The target is a DUF190 domain-containing protein from Bacteroidota.

Target sequence: MEAQEYSVLKFYLSTTDLVDHKLLYEEIVRLAKKHGVSGATAYRGVMGFGKSSRILSSRFWELTEKLPVMIELIDKTDTLESFYAVIEPVLLATPKGCLVTMHAVDIKLHKTGGQ

Starting nanobody (numbered sequentially, as is the target): QVQLQESGGGLVQAGGSLRLSCAVSGSSFSIIMIGWYRQAPGKQREFVASIDFDGMLIYRDSVKGRFTISRDNAKNTVYLQMNSLKPEDTAVYYCNARVTLLDRGGKVARYWGQGTQVTVSS

The two are predicted to dock like this:
């Protein structure tokens, strides 16, 4: 019997960040699926700021294309650590700011659909 | 345990080339990715290039087109071919490996080499 630890891995970045001419947040989701992460969700923020950025907001002025985005991955801790080892270079390849956090989680229910 | 050995550093004139090598040795591990980082005096260590187990290549923007990372799977060795070197490339270059430890239940571990000096004179 083996202990199973689950975590939440979160990426905080901007909707306009790029890697190799592709949207970074889309690439993170795509690579997570390729790496076998069981699920990933991208959340578009309506307002936010980082340490060295101005306030990003979608409210009232469509002149701002840059919005906060958060990507949330939930899986076994070792799976997420392995994925992070692959994705960290992608994040570090550009000078754009980002924040990555990881914390433990207790899974109450994980039901696979319709099979 | 896992050990990293860098080689290939040295002094070169601007516009010149160097090839760095990073050999990964040890037992009971599998490689997730191997990458190169560098640190100039008084600056933070910065990412340069990496190659993962699927062959995905990532380069820092400032080195794209000049540096090429490659690996020899049979030898667990990664190479960094550095062409068109500039004085701004002067730094200690470190190899970093991210591995799965097979004798530790698949835990992910990170290992650093001791570094190799690259100096580009103007």
């Amino acid at each position: 019997m083996e202990a199973q630890e689950y975590s939440v891995l979160k990426f905080y970045l901007s909707t306009t960040d790029l890697v190799d001419h592709k949207l970074l947040y889309e690439e993170i989701v795509r690579l997570a699926k390729k790496h076998g992460v069981s699920g990933a969700t991208a959340y578009r923020g309506v307002m936010g700021f980082g340490k060295s950025s101005r306030i990003l907001s979608s409210r009232f002025w469509e002149l701002t294309e840059k919005l906060p985005v958060m990507i949330e991955l939930i899986d076994k801790t070792d799976t997420l650590e392995s994925f992070y080892a692959v994705i960290e270079p992608v994040l570090l390849a550009t000078p754009k700011g980002c924040l990555v956090t990881m914390h433990a989680v207790d899974i109450k229910l994980h039901k696979t659909g319709g099979q | 345990q896992v050990q990293l050995q860098e080689s290939g550093g040295g002094l070169v004139q601007a516009g010149g080339s160097l090839r760095l090598s990073c050999a990964v040795s040890g037992s009971s591990f599998s490689i997730i990715m191997i990458g190169w980082y560098r640190q100039a005096p008084g600056k933070q260590r910065e990412f340069v290039a990496s190659i993962d187990f699927d062959g995905m290549l990532i380069y820092r923007d400032s080195v794209k087109g000049r540096f090429t990372i490659s690996r020899d799977n049979a030898k667990n060795t990664v190479y960094l071919q550095m062409n068109s070197l500039k004085p701004e490339d002067t730094a200690v270059y470190y190899c970093n490996a991210r591995v799965t430890l097979l004798d530790r239940g698949g835990k992910v571990a990170r290992y650093w080499g001791q570094g190799t000096q690259v100096t580009v004179s103007s």

All structures and binding effects here are predictions from modelled interfaces, not measurements.

## Candidate 1: Ile58Val

Ile58Val shortens a CDR2 side chain that rests against the target's Pro89 and Val90. In the model, the edit appears to compromise binding severely, and the starting design remains the running best. The variant has no reliable docked position, so its contacts cannot explain why removing one methyl group costs so much.

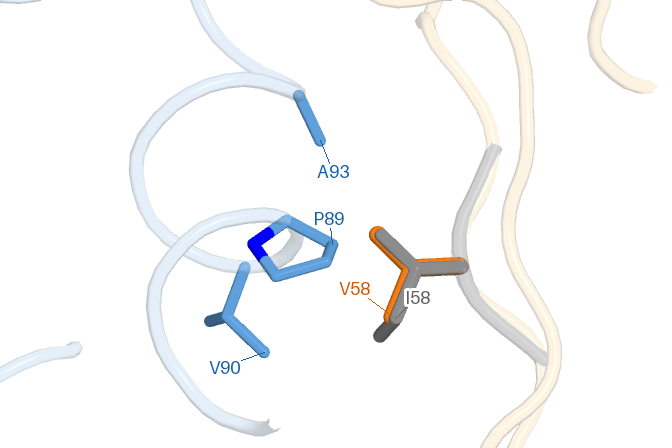
Ile58Val overlaid on the earlier pose, with the old side chain gray, the new one orange and target Pro89, Val90 and Ala93 blue. These views use one predicted model apiece and draw its polar contacts as dashes; a bond that most other predictions lack is treated as absent in the text.

## Candidate 2: Arg98Trp

Arg98Trp replaces a CDR3 arginine that lies against target Ala85 and forms a salt bridge with target Glu88. Predicted binding improves, and this becomes the running best.

The tryptophan covers the target's Tyr84 as well as Ala85, while framework Tyr37 gains a hydrogen bond to Glu88. A broad ring probably buries this stretch of helix better than a flexible, charged chain, and Glu88 still has the binder's Arg110 as a partner.

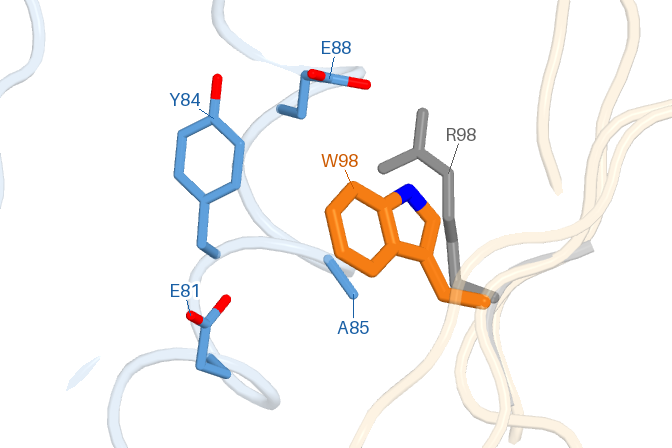
Arg98Trp with target Glu81, Tyr84, Ala85 and Glu88.

## Candidate 3: Met33Asn

Met33Asn puts a short amide in CDR1, where methionine contacts target Pro89. Versus the running best, the variant is predicted to be a much weaker binder, and it is dropped. No dependable pose emerges. Asparagine plausibly lacks the reach and nonpolar surface to cover the proline ring.

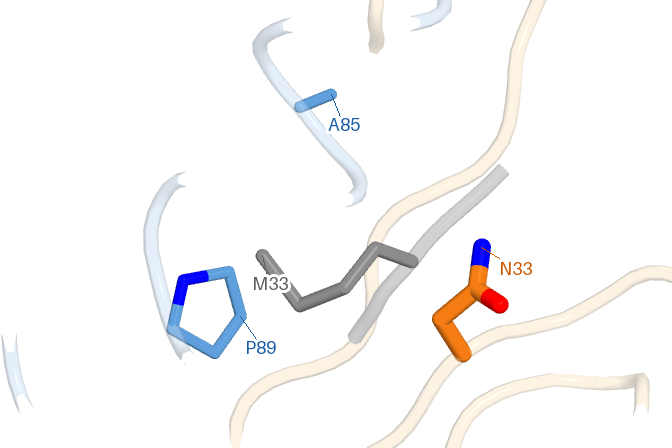
Met33Asn with target Ala85 and Pro89.

## Candidate 4: Ser50Asn/Arg110Tyr

Ser50Asn/Arg110Tyr changes a CDR2 serine lying against target Pro89 and the CDR3 arginine that pairs with target Glu88. The variant is expected to lose a great deal of affinity and is set aside. The model cannot place it with confidence. Crowding at Pro89 and loss of the remaining salt bridge to Glu88 are both possible causes, and this pair cannot separate them.

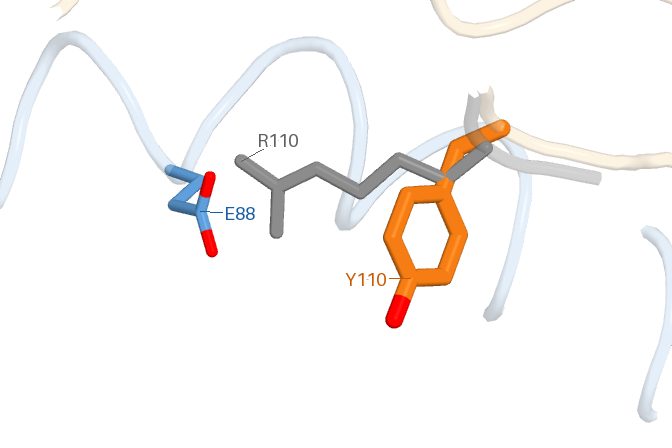
Arg110Tyr overlaid on the earlier pose, with target Glu88.

## Candidate 5: Ile32Leu

Ile32Leu moves the branch point of a CDR1 side chain that contacts target Ser82 and Ala85. The edit appears to compromise predicted binding badly, so Ile32 stays. No convincing complex is found. Since the two residues match in size and are both hydrophobic, isoleucine's shape may be what matters, either against the helix or within its own loop.

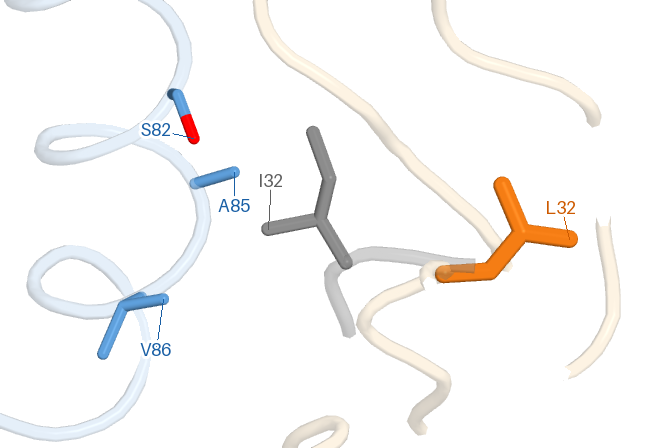
Ile32Leu overlaid on the earlier pose, with target Ser82, Ala85 and Val86.

## Candidate 6: Ile32His/Tyr59Phe

Ile32His/Tyr59Phe again replaces the residue facing target Ser82 and Ala85, and removes the hydroxyl from a CDR2 tyrosine that grazes target Ala93. With this pair, modelled binding suffers, and neither edit is kept.

His32 retains Ser82 but loses Ala85, while Phe59 grazes Ala93 as before. A flat, polar ring fitting poorly at position 32 is the likelier cause, though the edits are not tested apart.

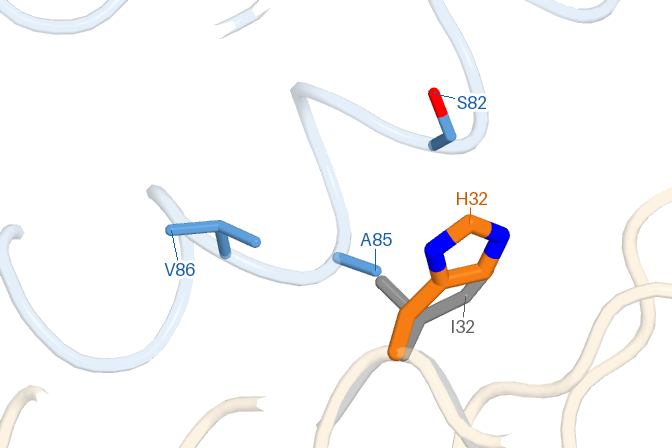
Ile32His with target Ser82, Ala85 and Val86.

## Candidate 7: Ser50Pro/Asp54Glu

Ser50Pro/Asp54Glu alters two CDR2 residues, the serine against target Pro89 and an aspartate just within reach of target Lys34. Against the running best, the variant is computed to be by far the weaker binder and is discarded.

Pro50 still meets Pro89, but Glu54 finds no lasting partner. The binder's Met33 picks up target Val86, while its Met56 leaves Leu31, its Asp61 loses a backbone hydrogen bond to Ala93, and its Lys64 loses a salt bridge to Asp20. Such scattered changes suggest a shifted binder, perhaps because proline distorts the strand.

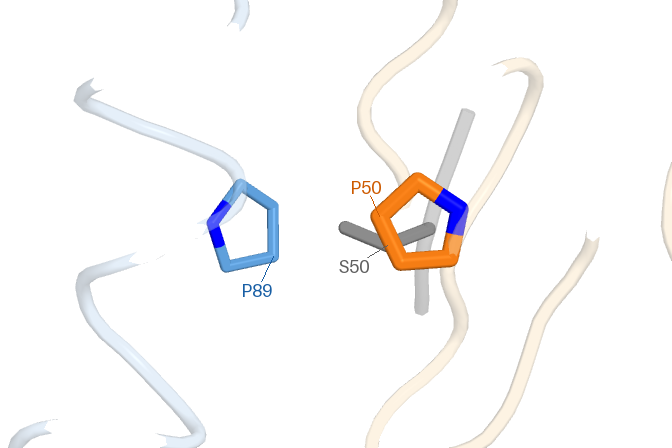
Ser50Pro with target Pro89.

## Candidate 8: Asp52Asn/Asp54Tyr

Asp52Asn/Asp54Tyr removes two negative charges from CDR2. Asp52 only brushes the target's His35 and Val86, and Asp54 its Lys34. The variant is predicted to gain affinity and becomes the running best, carrying both edits along with Trp98.

Tyr54 lies against Lys34 and Val86 and hydrogen-bonds to His35, while Asn52 keeps only a light touch on Val86. Tyrosine seems well suited to this mixed surface, offering a ring for the nonpolar parts and a hydroxyl for polar ones, but either edit could contribute to the gain.

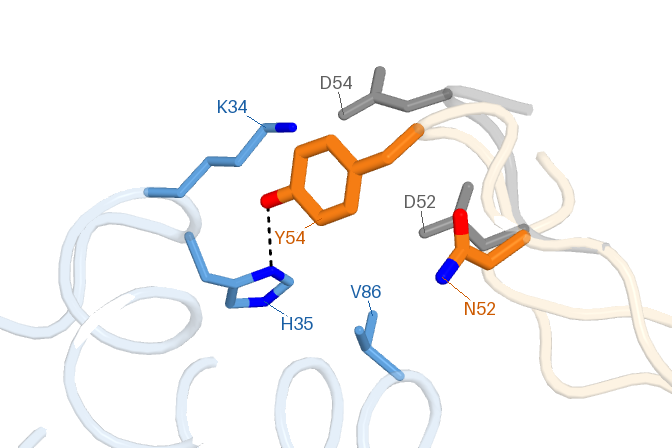
Asp52Asn/Asp54Tyr with target Lys34, His35 and Val86.

## Candidate 9: Phe53Ile/Ile58Thr

Phe53Ile/Ile58Thr changes the CDR2 ring that contacts target His35 and the isoleucine over target Pro89 and Val90. In the model, the pair appears to be neutral, and the running best stands.

Ile53 turns to target Val86, Thr58 keeps only Pro89, and the binder's Trp98 gains a hydrogen bond to target Glu88. These gains may offset the losses. The contacts do not explain why threonine is tolerated here when the similarly sized valine was not, although the surrounding residues now differ.

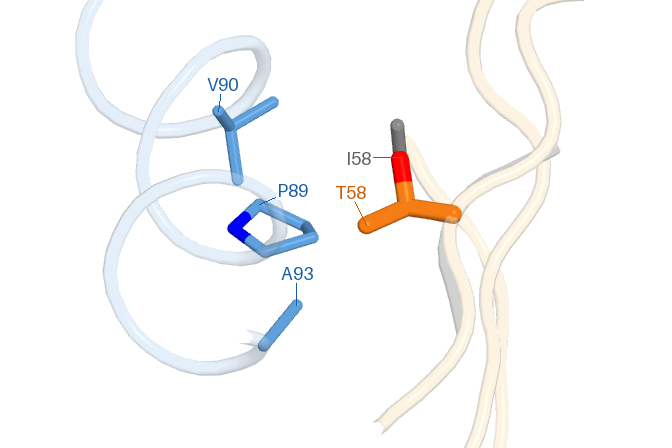
Ile58Thr with target Pro89, Val90 and Ala93.

## Candidate 10: Gly105Thr

Gly105Thr adds a side chain to a CDR3 position in marginal contact with target Asp78. Predicted binding is essentially unaffected, and the edit is not adopted. Threonine's contact is just as faint, which suggests this part of the loop contributes little to the interface.

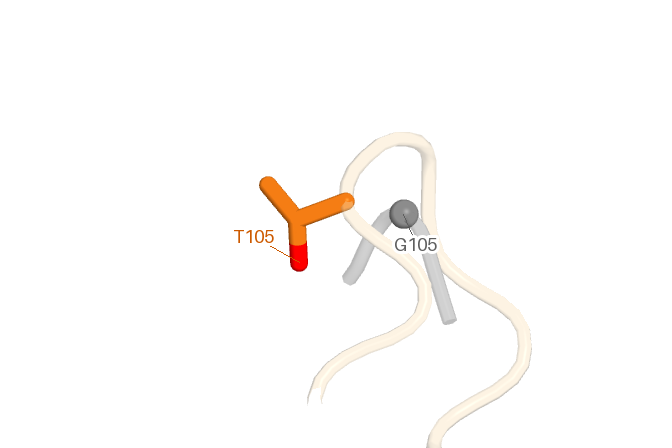
Gly105Thr, with no target residue near enough to draw.

## Candidate 11: Asn52Asp

Asn52Asp restores the original charge at a CDR2 position that lightly touches target Val86. Versus the running best, the variant is probably the weaker binder by prediction, so Asn52 stays.

Asp52 sits closer against Val86, but the binder's Phe53 and Tyr54 lose their contact and hydrogen bond with target His35, and its Ile32 leaves target Ala85. This reversal shows that asparagine matters in its own right when Tyr54 is present. A carboxylate beside a valine is likely costly to bury and may unsettle the loop.

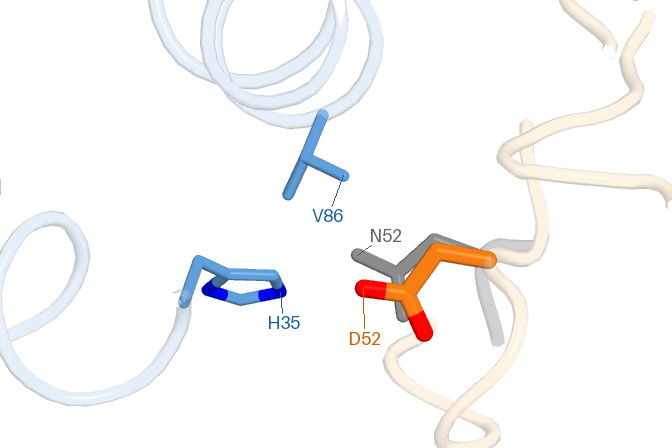
Asn52Asp with target His35 and Val86.

## Candidate 12: Met33Phe/Phe53Trp

Met33Phe/Phe53Trp brings bulkier rings to the CDR1 contact with target Pro89 and the CDR2 contact with target His35. The variant is expected to lose affinity heavily and is rejected. It yields no trustworthy pose. Either ring might crowd the interface, and if position 33 is responsible, hydrophobicity alone does not replace methionine's flexible fit.

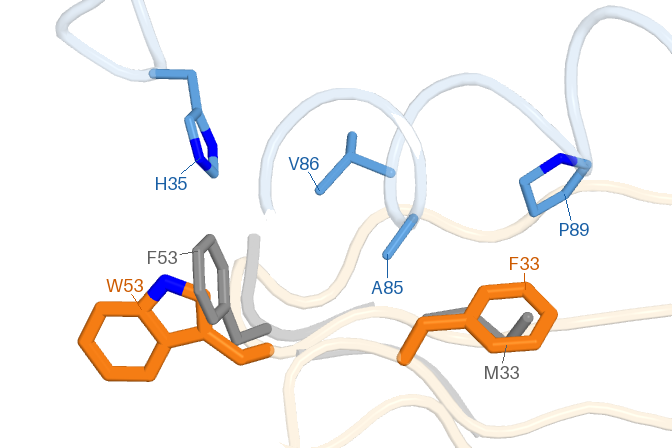
Met33Phe/Phe53Trp with target His35, Ala85, Val86 and Pro89.

## Candidate 13: Trp98Tyr/Arg104Gln

Trp98Tyr/Arg104Gln changes the CDR3 ring over target Tyr84 and Ala85, plus a CDR3 arginine with no consistent partner. The pair appears to leave modelled binding about the same and is not carried forward.

Tyr98 gives up Tyr84, keeps Ala85, and both contacts and hydrogen-bonds to target Glu88. Gln104 stays unengaged. Position 98 seems to accept either aromatic, with tyrosine making up in polar contact what it lacks in area.

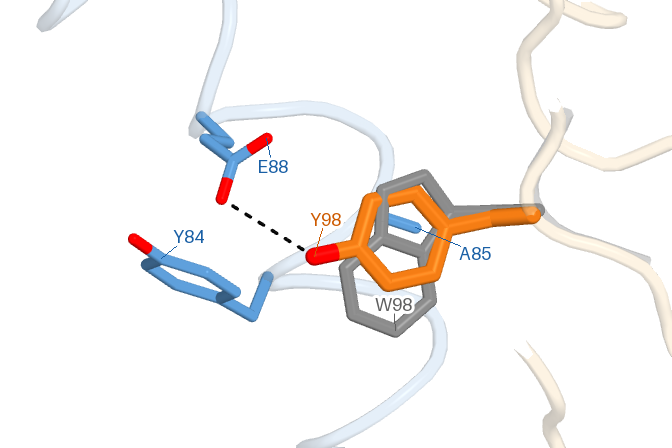
Trp98Tyr with target Tyr84, Ala85 and Glu88.

## Candidate 14: Asn52Lys

Asn52Lys places a long, positive side chain where the CDR2 amide skims target Val86. In this case, predicted binding suffers greatly, and asparagine is retained.

The binder's Lys52 and Met33 both press on Val86, but its Phe53 and Tyr54 lose their interactions with target His35, and Tyr54 also leaves target Lys34. Both charges tried here disrupt the His35 contacts, so a compact, neutral residue probably helps keep the neighbouring rings in place.

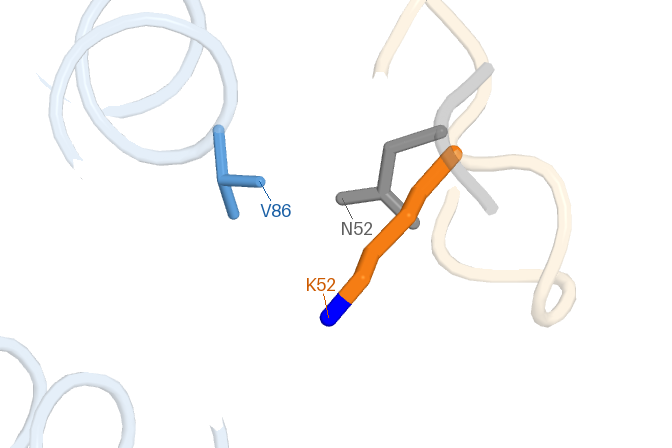
Asn52Lys with target Val86.

## Candidate 15: Phe53Thr/Gly105Arg

Phe53Thr/Gly105Arg removes the CDR2 ring on target His35 and adds a charge to the CDR3 position grazing target Asp78. The variant is predicted to be about as good a binder as the running best, which stays in place.

Thr53 only brushes target Val86, and Arg105 forms no stable pair with Asp78. The binder's Tyr54 now rests against His35, which may be why Phe53 can be spared.

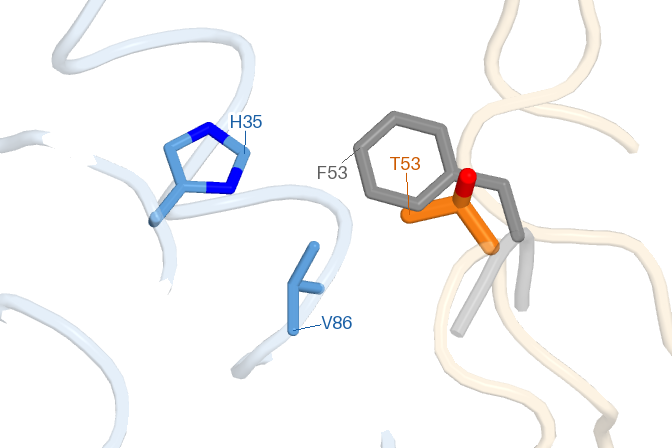
Phe53Thr with target His35 and Val86.

## Candidate 16: Lys107Leu

Lys107Leu removes a CDR3 charge in faint contact with target Asp78. The variant is expected to keep roughly the affinity of the running best and is not taken up. Leucine makes no persistent contact, so the lysine's proximity to the aspartate was probably worth little.

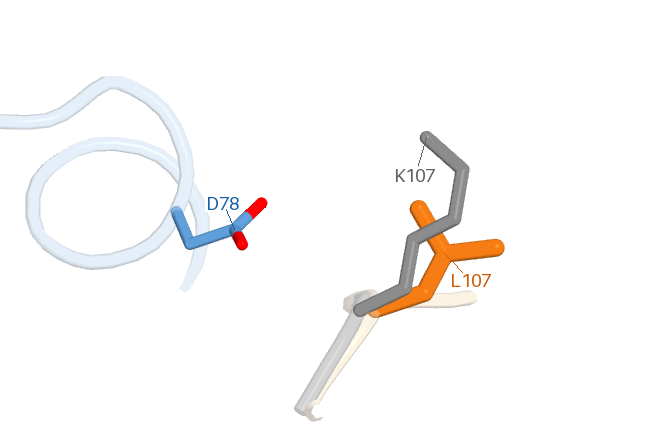
Lys107Leu with target Asp78.

## Candidate 17: Ser50Pro

Ser50Pro, this time alone, replaces the CDR2 serine against target Pro89. In the model, it appears to compromise binding sharply, and Ser50 stays.

Pro50 still touches Pro89, but the binder's Phe47 and Ile58 both lose it, and the backbone hydrogen bond from binder Asp61 to target Ala93 disappears again. Ile58 slides toward Ala93, and Tyr54 adds packing and a backbone hydrogen bond at target His35, without making up the loss. Proline is rigid and lacks a backbone NH, so it likely distorts the strand and spoils the fit around Pro89.

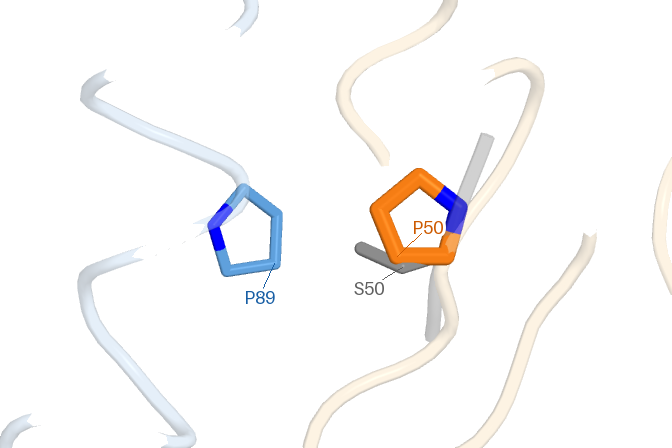
Ser50Pro with target Pro89.

## Candidate 18: Ala109Gly

Ala109Gly trims a CDR3 residue that has no regular contact with the target. Computed binding is largely unaffected, and the running best is unchanged. Glycine makes no steady contact either, so the methyl group seems dispensable.

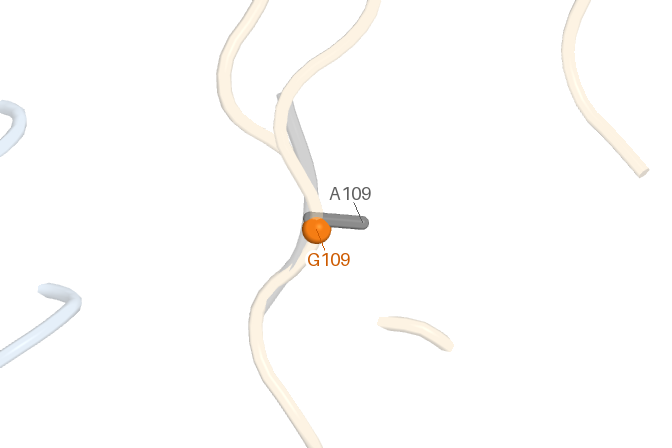
Ala109Gly, with no target residue near enough to draw.

## The final design

The best design overall is candidate 8, which carries Asp52Asn/Asp54Tyr/Arg98Trp. It is predicted to bind far better than the starting nanobody, with a confidently modelled interface.

Final sequence: QVQLQESGGGLVQAGGSLRLSCAVSGSSFSIIMIGWYRQAPGKQREFVASINFYGMLIYRDSVKGRFTISRDNAKNTVYLQMNSLKPEDTAVYYCNAWVTLLDRGGKVARYWGQGTQVTVSS

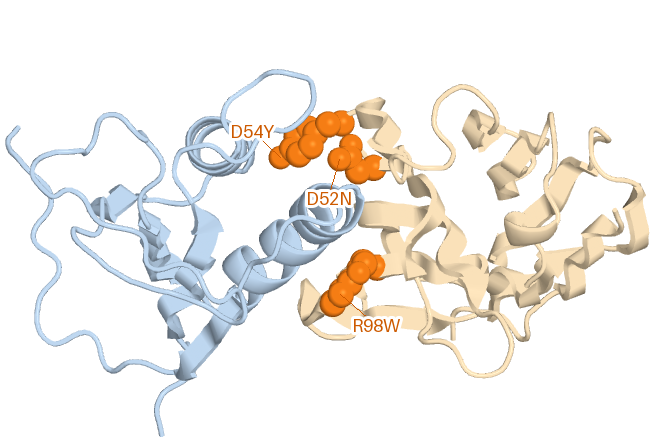
The final complex, with the target pale blue, the binder pale orange and the side chains changed from the start as orange spheres.

## What the predictions favor

The interface centres on the target helix from Glu81 to Ala93, and especially on Pro89, which the binder's Met33, Phe47, Ser50 and Ile58 surround. The predictions favor keeping flexible methionine at 33, small serine at 50 and isoleucine at 32, over target Ser82 and Ala85. Isoleucine is also the safer choice at 58, given the mixed results for smaller residues.

Binder position 98 does best with an aromatic, tryptophan or tyrosine, over target Ala85. Target Glu88 is served by binder Tyr37 and Arg110, although the arginine's value is never isolated. The binder's Phe47 contacts with Leu92 and Ala93, Val108 contacts with Glu81 and Ser82, and Asp61 backbone bond to Ala93 are worth preserving, though none is edited directly.

At the patch formed by target Lys34, His35 and Val86, the models favor neutral asparagine at binder position 52 together with tyrosine at 54. Position 53 tolerates smaller residues in the pairs tried, and the edits at 104, 105, 107 and 109 make little difference. The predictions argue against a charge at 52, proline at 50, a short polar residue at 33, added bulk around Pro89, and even a conservative replacement for Ile32.